# Mutating a nanobody against a bacterial alpha-mannosidase

The target is a bacterial alpha-mannosidase, or possibly one domain of it: MFNQALVIEAVKLAEDGSGDVIVRLYESLGERSTGLITANFESRMVQSVDLLERPVEAPGVKPGVGAAELTLRPFQLVTLRFSR

The starting nanobody, numbered sequentially along its chain: QVQLQESGGGLVQPGGSLRLSCAASGFTSSNYAVGWFRQAPGKEREFVAASNWNGRNTNYADSVKGRFTISTDNAKNTVYLQMNSLNSGDTAVYYCAATRNGFVIFSSASSYDYWGQGTQVTVSS

In silico complex, binder last:
Amino acid sequence: MFNQALVIEAVKLAEDGSGDVIVRLYESLGERSTGLITANFESRMVQSVDLLERPVEAPGVKPGVGAAELTLRPFQLVTLRFSR
Amino acid sequence: QVQLQESGGGLVQPGGSLRLSCAASGFTSSNYAVGWFRQAPGKEREFVAASNWNGRNTNYADSVKGRFTISTDNAKNTVYLQMNSLNSGDTAVYYCAATRNGFVIFSSASSYDYWGQGTQVTVSS
């Protein structure tokens, strides 16, 4: 079995009906972990959001075009909003 | 149905090069990701390289950065792994993987739904 440091917990549509997609993920091994999460659909912007889906700054998240570079602390949880 | 078949493995001397191919069938030409993983005897399968099919984003394991290059050819529905400066630590069975899911964490094997059967690469010392 593969060790999986970064795990996608949930994917849902944004509550505001915009068509944006919300992804919740976390670091699962108790280590400082890096990775890259990417959408396989066209996406203009990625931003970190809170549980009300409002923009926030999150440590270790570097947004890109349709993707985010992640450097997460042990067990860190991140919620991302991918704009279409 | 999606099928993946690796080829191009073999025996190579240290410092040599190989190019692995993964023929993909059953995919449309968009909205998916492909990757390479490897498994050495007695070790767990580990991430090597991955890319969105359109090449927008790529990622490599630290152990192969600068030596390996992932690429795709949409006309042939084929993903490649160019492996240069090979050493004994690269000896493994190499697996092609793919997903049509809307999101992928490139280094996470659980992100991928489809897997090839593997091709052996042996770097003789």
């Amino acid at each position: 079995m593969f060790n999986q440091a970064l795990v996608i917990e949930a994917v849902k549509l944004a509550e505001d009906g915009s068509g944006d997609v919300i992804v919740r993920l976390y670091e699962s091994l108790g280590e400082r972990s890096t990775g890259l999460i990417t959408a396989n659909f066209e996406s203009r912007m990625v931003q970190s959001v809170d549980l009300l889906e409002r923009p926030v700054e999150a440590p270790g998240v570097k947004p890109g075009v349709g993707a985010a570079e992640l450097t997460l602390r042990p067990f860190q949880l991140v919620t991302l909003r991918f704009s279409r | 149905q999606v099928q993946l078949q690796e080829s191009g493995g073999g025996l190579v001397q240290p410092g040599g090069s190989l190019r692995l191919s993964c023929a993909a069938s059953g995919f449309t030409s968009s909205n998916y990701a492909v990757g390479w993983f490897r498994q050495a005897p007695g070790k767990e399968r580990e991430f090597v390289a991955a890319s969105n099919w359109n090449g927008r984003n790529t990622n490599y394991a630290d152990s192969v950065k600068g030596r390996f290059t992932i690429s795709t050819d949409n006309a042939k529905n084929t993903v490649y792994l160019q492996m240069n400066s090979l050493n004994s630590g690269d000896t493994a069975v190499y697996y092609c993987a793919a997903t049509r899911n809307g999101f992928v964490i490139f280094s996470s094997a659980s992100s991928y739904d489809y897997w090839g059967q593997g091709t052996q690469v042996t770097v003789s010392s």

All structures and binding outcomes here are computed predictions, and none comes from an experiment.

## Phe103 to Ile

The nanobody's Phe103, in CDR3, sits among the target's Val11, Val21, Val23, Ala39, Phe41 and Phe82. Changing it to Ile is predicted to be beneficial, and this variant becomes the running best. Ile gives up Val11 and Val21 but reaches the target's Ile8 and Ile37, so a compact, branched side chain may fit this hydrophobic patch better.

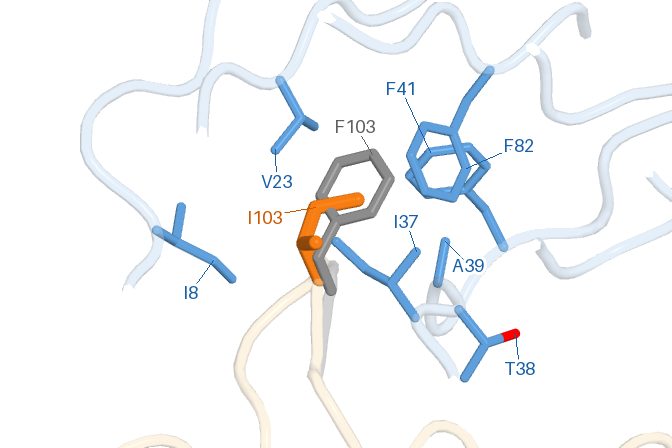
Phe103 to Ile, with the old side chain gray, the new one orange and target residues, including Ile8, Ile37 and Phe41, blue. These views use one predicted model apiece and draw its polar contacts as dashes; the discussion ignores those that don't recur across predictions.

## Phe106 to Glu and Ala109 to Ser

Further along CDR3, Phe106 pairs its backbone with target Leu36 and lies against Leu36 and Thr38, while Ala109 contacts target Phe2. Putting Glu and Ser in their places is predicted to be severely damaging. No reliable bound structure emerges. Both mutations bring polar groups to largely nonpolar contacts, a plausible cause.

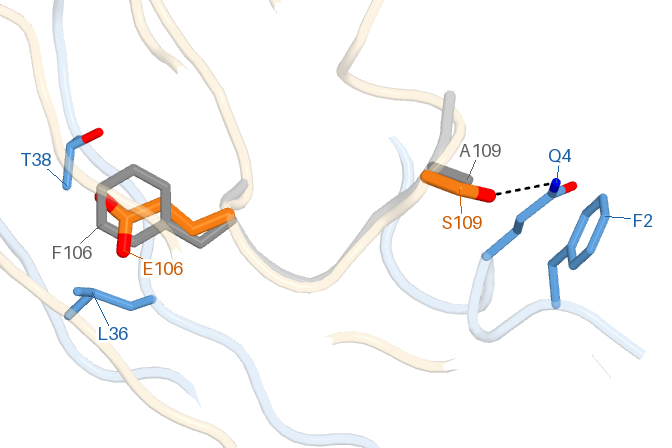
Phe106 to Glu and Ala109 to Ser, with target Phe2, Gln4, Leu36 and Thr38.

## Val104 to Leu

Val104 in CDR3 rests on target Thr38, and their backbones hydrogen-bond. Leu is predicted to be neutral here and is not kept. Both interactions persist, as one might expect if the backbone matters most.

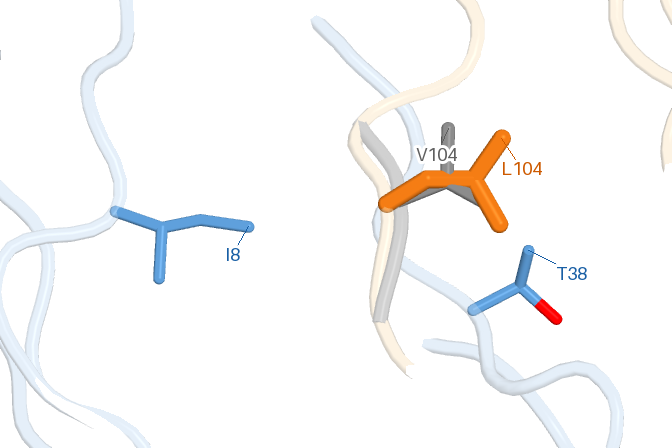
Val104 to Leu beside target Ile8 and Thr38.

## Phe106 to Ile and Ser108 to Thr

Ile replaces Phe106, the neighbour of target Leu36 and Thr38, and Thr replaces CDR3's Ser108, which grazes target Gln4 and Leu6. By the model, this variant is much less likely to bind. It cannot be placed confidently on the target, leaving no contacts to explain the result or implicate either mutation.

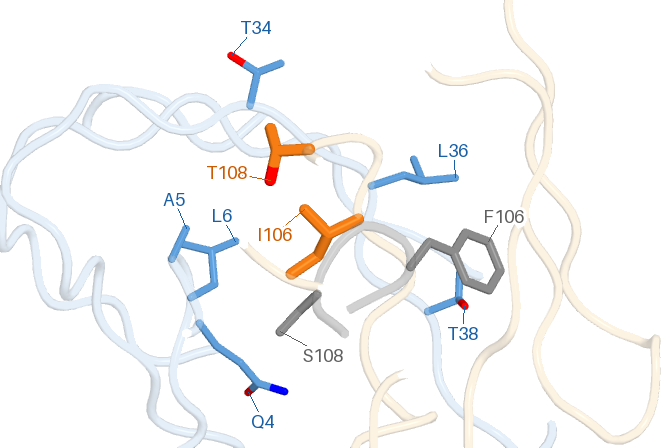
Phe106 to Ile and Ser108 to Thr near target Gln4, Leu6, Leu36 and Thr38.

## Gly102 to Ser and Ile103 to Phe

CDR3's Gly102, paired backbone to backbone with target Asn40, becomes Ser, and Ile103 reverts to Phe in the hydrophobic patch. The pair is predicted to be strongly deleterious, and the binding mode becomes uncertain. Since the starting design docks with Phe103, I suspect that a side chain at 102 crowds or strains the loop.

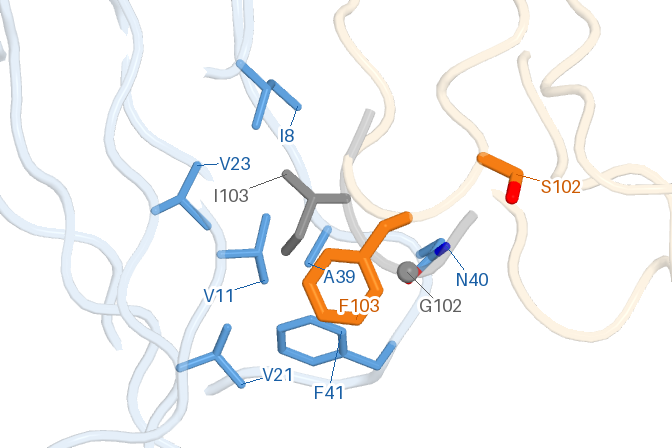
Gly102 to Ser and Ile103 to Phe among target Val11, Val23, Asn40 and Phe41.

## Phe106 to Leu and Ala109 to Met

Now Phe106, against target Leu36 and Thr38, becomes Leu, and Ala109, against target Phe2, becomes Met. The combination is predicted to be highly advantageous and becomes the running best.

Both positions keep their partners. In CDR2, Asn52 gains hydrogen bonds to target Thr38 and the Ala39 backbone, and the backbone of Trp53 bonds to target Asn40. Met may cover Phe2 more fully while Leu lets the nanobody settle closer, but their contributions cannot be separated.

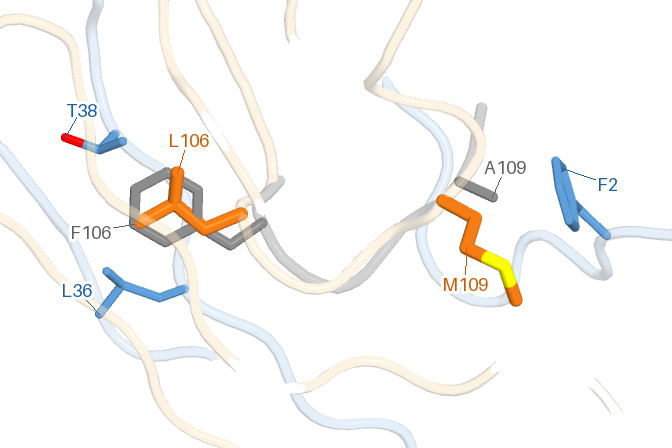
Phe106 to Leu and Ala109 to Met, with target Phe2, Leu36 and Thr38.

## Tyr32 to Arg

Tyr32 in CDR1 only brushes target Asn40. Its mutation to Arg is predicted to be very damaging. Arg finds no stable partner, and the nanobody's Asn52, Trp53 and Asn57 lose hydrogen bonds to target Ala39, Asn40 and Thr38, respectively. Perhaps the long, charged side chain disturbs the neighbouring loops.

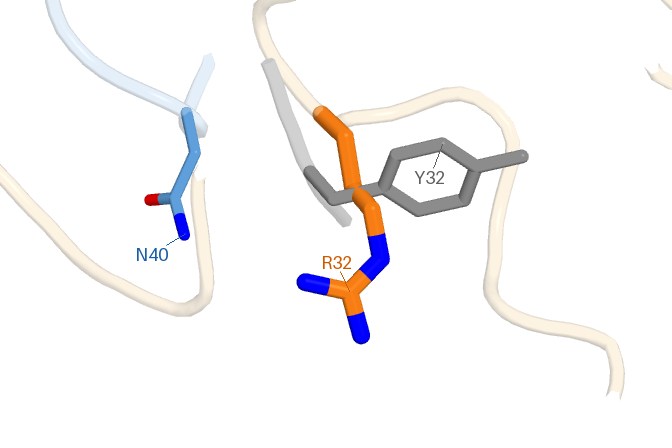
Tyr32 to Arg near target Asn40.

## Asn31 to Asp and Arg56 to Tyr

Asn31 in CDR1 leans on target Asn40 and bonds to its backbone, while Arg56 in CDR2 just reaches target Glu42. With Asp and Tyr there, the modelled nanobody is far less likely to bind. Asp keeps the contact without the hydrogen bond, Tyr has no lasting partner, and the nanobody's Trp53 lets go of target Asn40, Phe41 and Glu42. Losing a hydrogen-bond donor could be responsible, as could a more negative surface near Glu42.

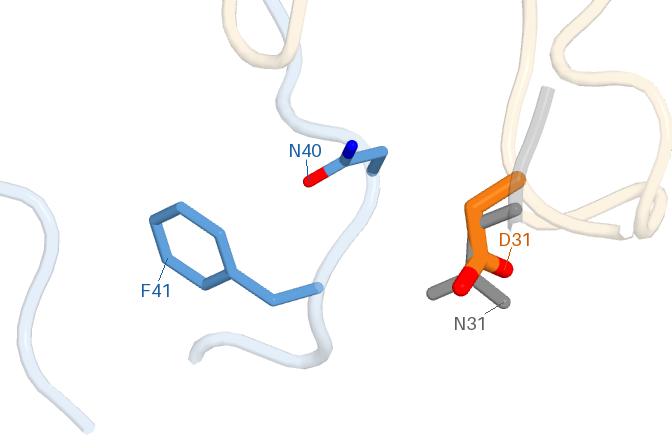
Asn31 to Asp beside target Asn40 and Phe41.

## Val104 to Leu, alongside Leu106 and Met109

Val104, still against target Thr38 and bonded to its backbone, again becomes Leu. The mutation is predicted to be tolerated, and Val stays. The Thr38 interactions survive, although the nanobody's Ile103 loses a contact with target Val11. The extra carbon seems to add little.

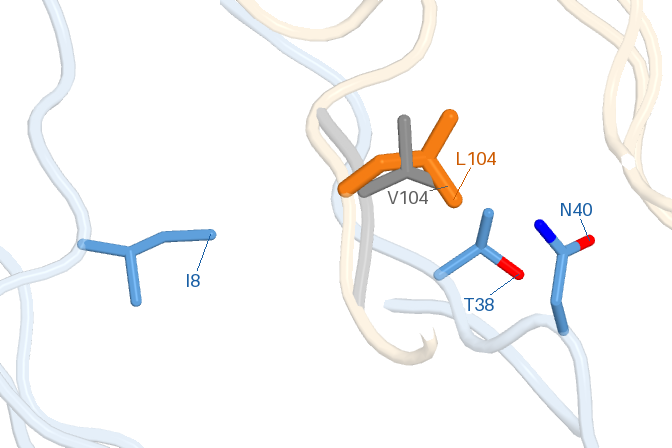
Val104 to Leu, with target Ile8, Thr38 and Asn40.

## Arg100 to Asn, Ser110 to Phe and Ser111 to Gln

In CDR3, Arg100 skims target Asn40, Ser110 touches and hydrogen-bonds to target Gln4, and Ser111 has no consistent contact. Changing them to Asn, Phe and Gln is predicted to be advantageous, and all three enter the running best.

Phe110 spreads across target Phe2, Asn3 and Gln4, whereas Asn100 and Gln111 only graze target Asn40 and Ile8. The ring's broader contact is an appealing explanation, though this variant does not isolate it.

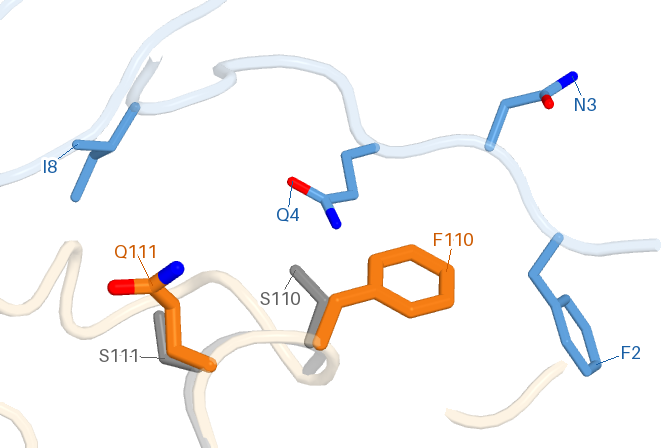
Ser110 to Phe and Ser111 to Gln, with target Phe2, Asn3, Gln4 and Ile8.

## Ile103 to Met and Phe110 to Leu

Met replaces Ile103 in the hydrophobic patch, and Leu replaces Phe110 over target Phe2, Asn3 and Gln4. The result is predicted to be deleterious. Met trades target Ile8 for Val21, and Leu holds only Gln4. Reduced coverage of the target's N-terminal loop may be the cost, or Met's greater flexibility.

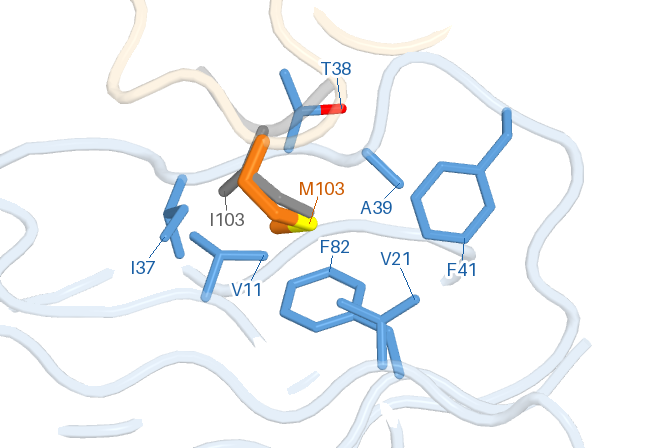
Ile103 to Met among target Val11, Val21, Ile37, Phe41 and Phe82.

## Tyr32 to Leu

The nanobody's Tyr32, at the fringe of target Asn40, now becomes Leu. This is predicted to be neutral and is not adopted. Like Arg, Leu makes no lasting contact, and the nanobody's Asn52 and Trp53 lose hydrogen bonds. Arg's penalty therefore probably reflects its charge or length more than the missing ring.

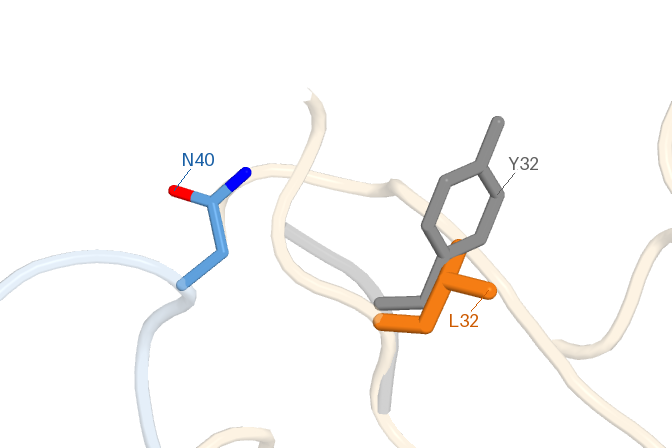
Tyr32 to Leu near target Asn40.

## Val104 to Thr and Phe110 to Tyr

Val104, backbone-paired with target Thr38, becomes Thr, and Phe110, on the target's N-terminal loop, becomes Tyr. By the model, binding is about as likely as before, so the running best stands. Both positions retain their contacts, and Tyr adds a hydrogen bond to the backbone of target Met1. Preserving the side chains' shapes appears sufficient.

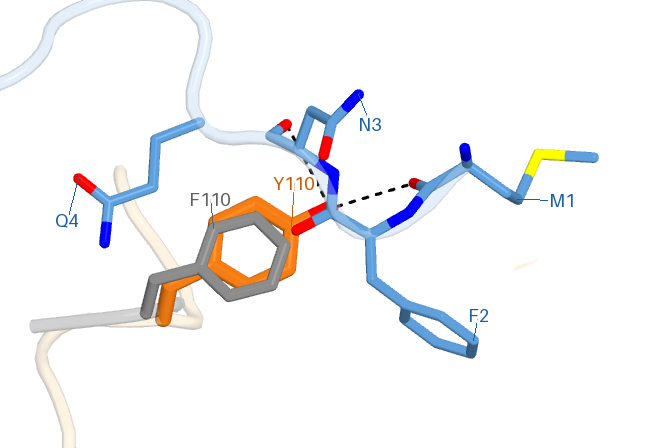
Phe110 to Tyr, with target Met1, Phe2, Asn3 and Gln4.

## Leu106 to Val

The nanobody's Leu106 lies over target Leu36 and Thr38. Shortening it to Val is predicted to be tolerated, and Leu is retained. Val loses Thr38 but keeps both the contact and the backbone bond with Leu36, which may be what counts. Branching near the backbone is thus unlikely, alone, to explain the earlier result with Ile106 and Thr108.

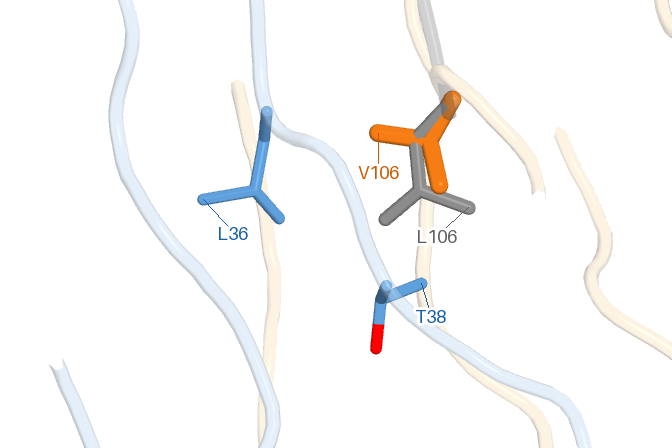
Leu106 to Val beside target Leu36 and Thr38.

## Thr99 to Arg and Phe110 to Leu

CDR3's Thr99, whose backbone bonds to target Asn40, becomes Arg, while Phe110, spanning target Phe2 through Gln4, becomes Leu. Together they are predicted to be damaging. Arg preserves the backbone bond, but Leu misses target Asn3, and CDR2 loses hydrogen bonds, including that from Asn57 to target Thr38. Either Arg's bulk or the loss of the ring could be at fault.

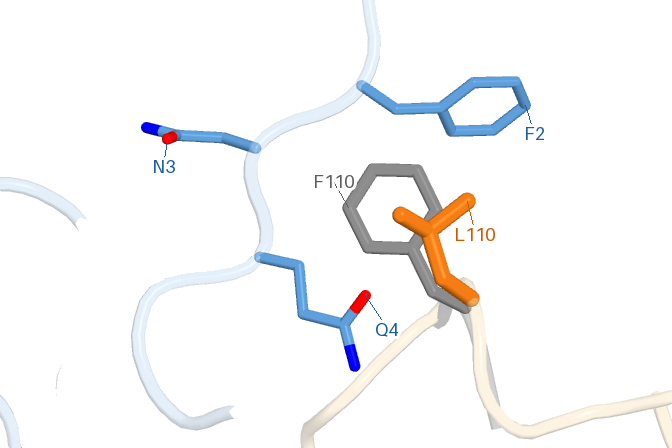
Phe110 to Leu, with target Phe2, Asn3 and Gln4.

## Asn101 to Ser

Asn101 in CDR3 bonds to target Asn40 through its own backbone. Ser is predicted to be neutral and is not carried forward. It makes the same bond, suggesting that the side chain matters little.

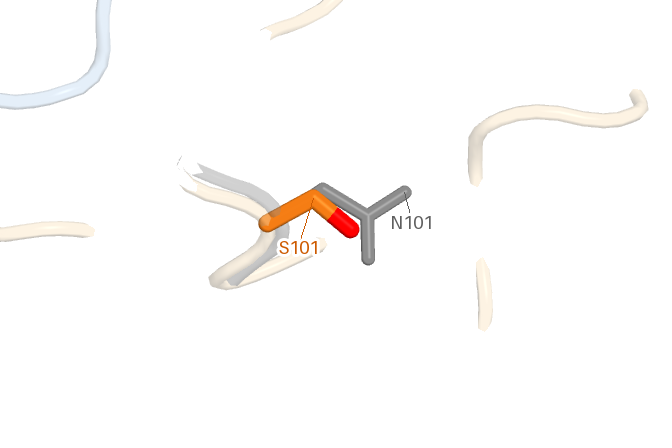
Asn101 to Ser, with no target residue near enough to draw.

## Trp53 to Arg, Met109 to Ala and Phe110 to Ser

Trp53 in CDR2 covers target Asn40, Phe41 and Glu42, while Met109 and Phe110 share target Phe2, the ring extending to Asn3 and Gln4. Substituting Arg, Ala and Ser is predicted to be highly deleterious. Arg disengages, and the nanobody's Asn31 leaves Asn40. Ala109 and Ser110 bond to the target backbone at Asn3 and Leu6, but this apparently cannot make up for losing three large nonpolar side chains.

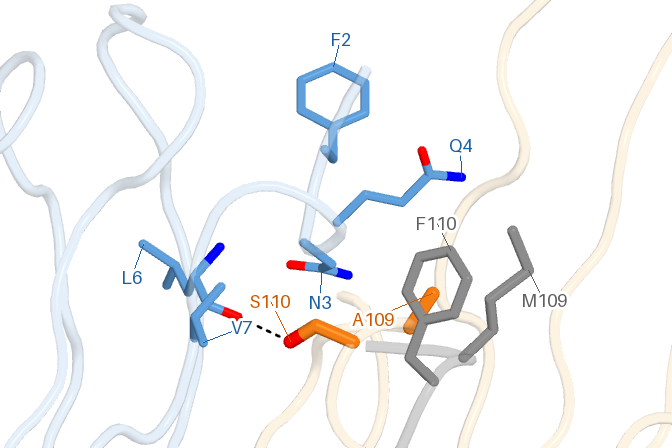
Met109 to Ala and Phe110 to Ser near target Phe2, Asn3, Gln4 and Leu6.

## Asn31 to Arg

The nanobody's Asn31 contacts target Asn40 and bonds to its backbone. Arg is predicted to be tolerated there, leaving the running best unchanged. It keeps both interactions, probably because it can donate a hydrogen bond, as Asn can and Asp cannot.

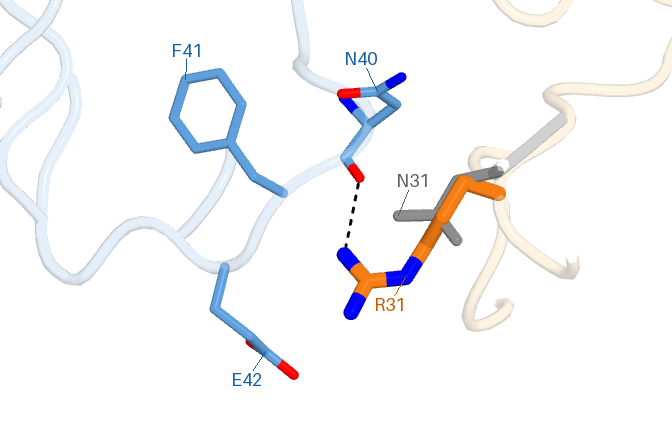
Asn31 to Arg beside target Asn40, Phe41 and Glu42.

## Ser107 to Phe and Phe110 to Ser

CDR3's Ser107, in glancing contact with target Thr34 and Gly35, becomes Phe, and Phe110, on the target's N-terminal loop, returns to Ser. This variant is less likely to bind, by the model. Phe107 lies against target Leu6, Thr34 and Gly35, while Ser110 retains only Gln4. A ring at 107 seems not to compensate for one lost at 110.

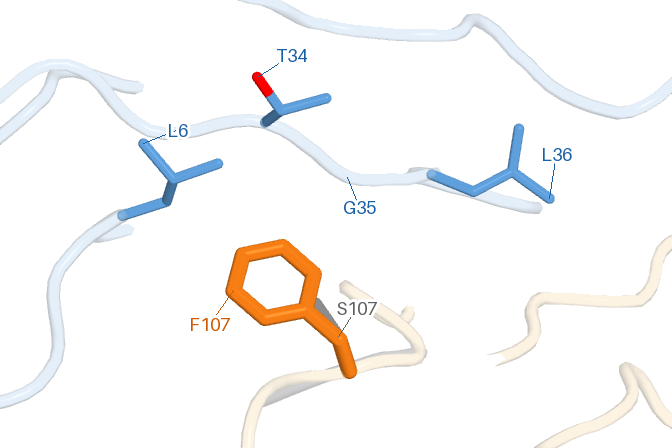
Ser107 to Phe, with target Leu6, Thr34, Gly35 and Leu36.

## The final design

The overall best carries Arg100 to Asn, Phe103 to Ile, Phe106 to Leu, Ala109 to Met, Ser110 to Phe and Ser111 to Gln, all in CDR3. By the model it is far more likely to bind than the starting nanobody, and its interface is predicted with confidence.

Its sequence: QVQLQESGGGLVQPGGSLRLSCAASGFTSSNYAVGWFRQAPGKEREFVAASNWNGRNTNYADSVKGRFTISTDNAKNTVYLQMNSLNSGDTAVYYCAATNNGIVILSSMFQYDYWGQGTQVTVSS

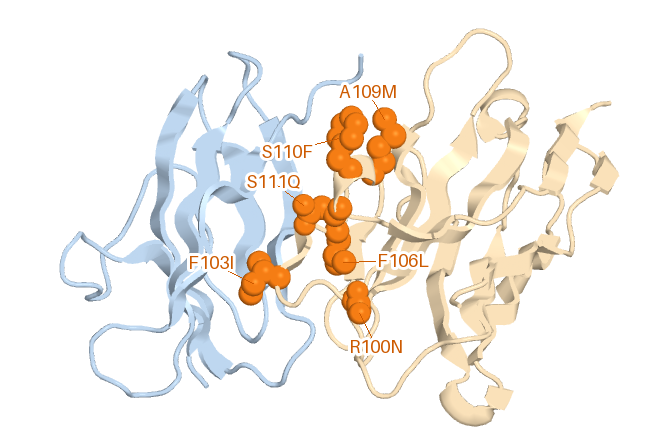
The final complex, with the target pale blue, the nanobody pale orange and the mutated side chains as orange spheres.

## What the predictions favor

The predictions favor a CDR3 that runs along the target's strand, pairing the backbones of binder positions 102, 104 and 106 with target Asn40, Thr38 and Leu36. Gly looks safest at 102, position 104 accepts Val, Leu or Thr, and 106 suits Leu or Val. Ile is preferred to Phe at 103, in the hydrophobic patch, and the unchanged Ile105 covers target Leu6, Ile8 and Ile37.

At the target's N-terminal loop, the favored designs have Met109 and an aromatic residue at 110. Every variant that removes that ring fares worse, though each carries other mutations too. Around target Asn40, they keep a hydrogen-bond donor at binder position 31, Tyr or Leu at 32, Trp53, and Arg56, which forms a salt bridge with target Glu42 in the final model.

The clearest single thing to avoid is Arg at binder position 32. More tentatively, because the mutations come in combinations, the predictions discourage a side chain at 102, Asp at 31, Ile106 together with Thr108, and small polar or charged replacements at 53, 106, 109 and 110.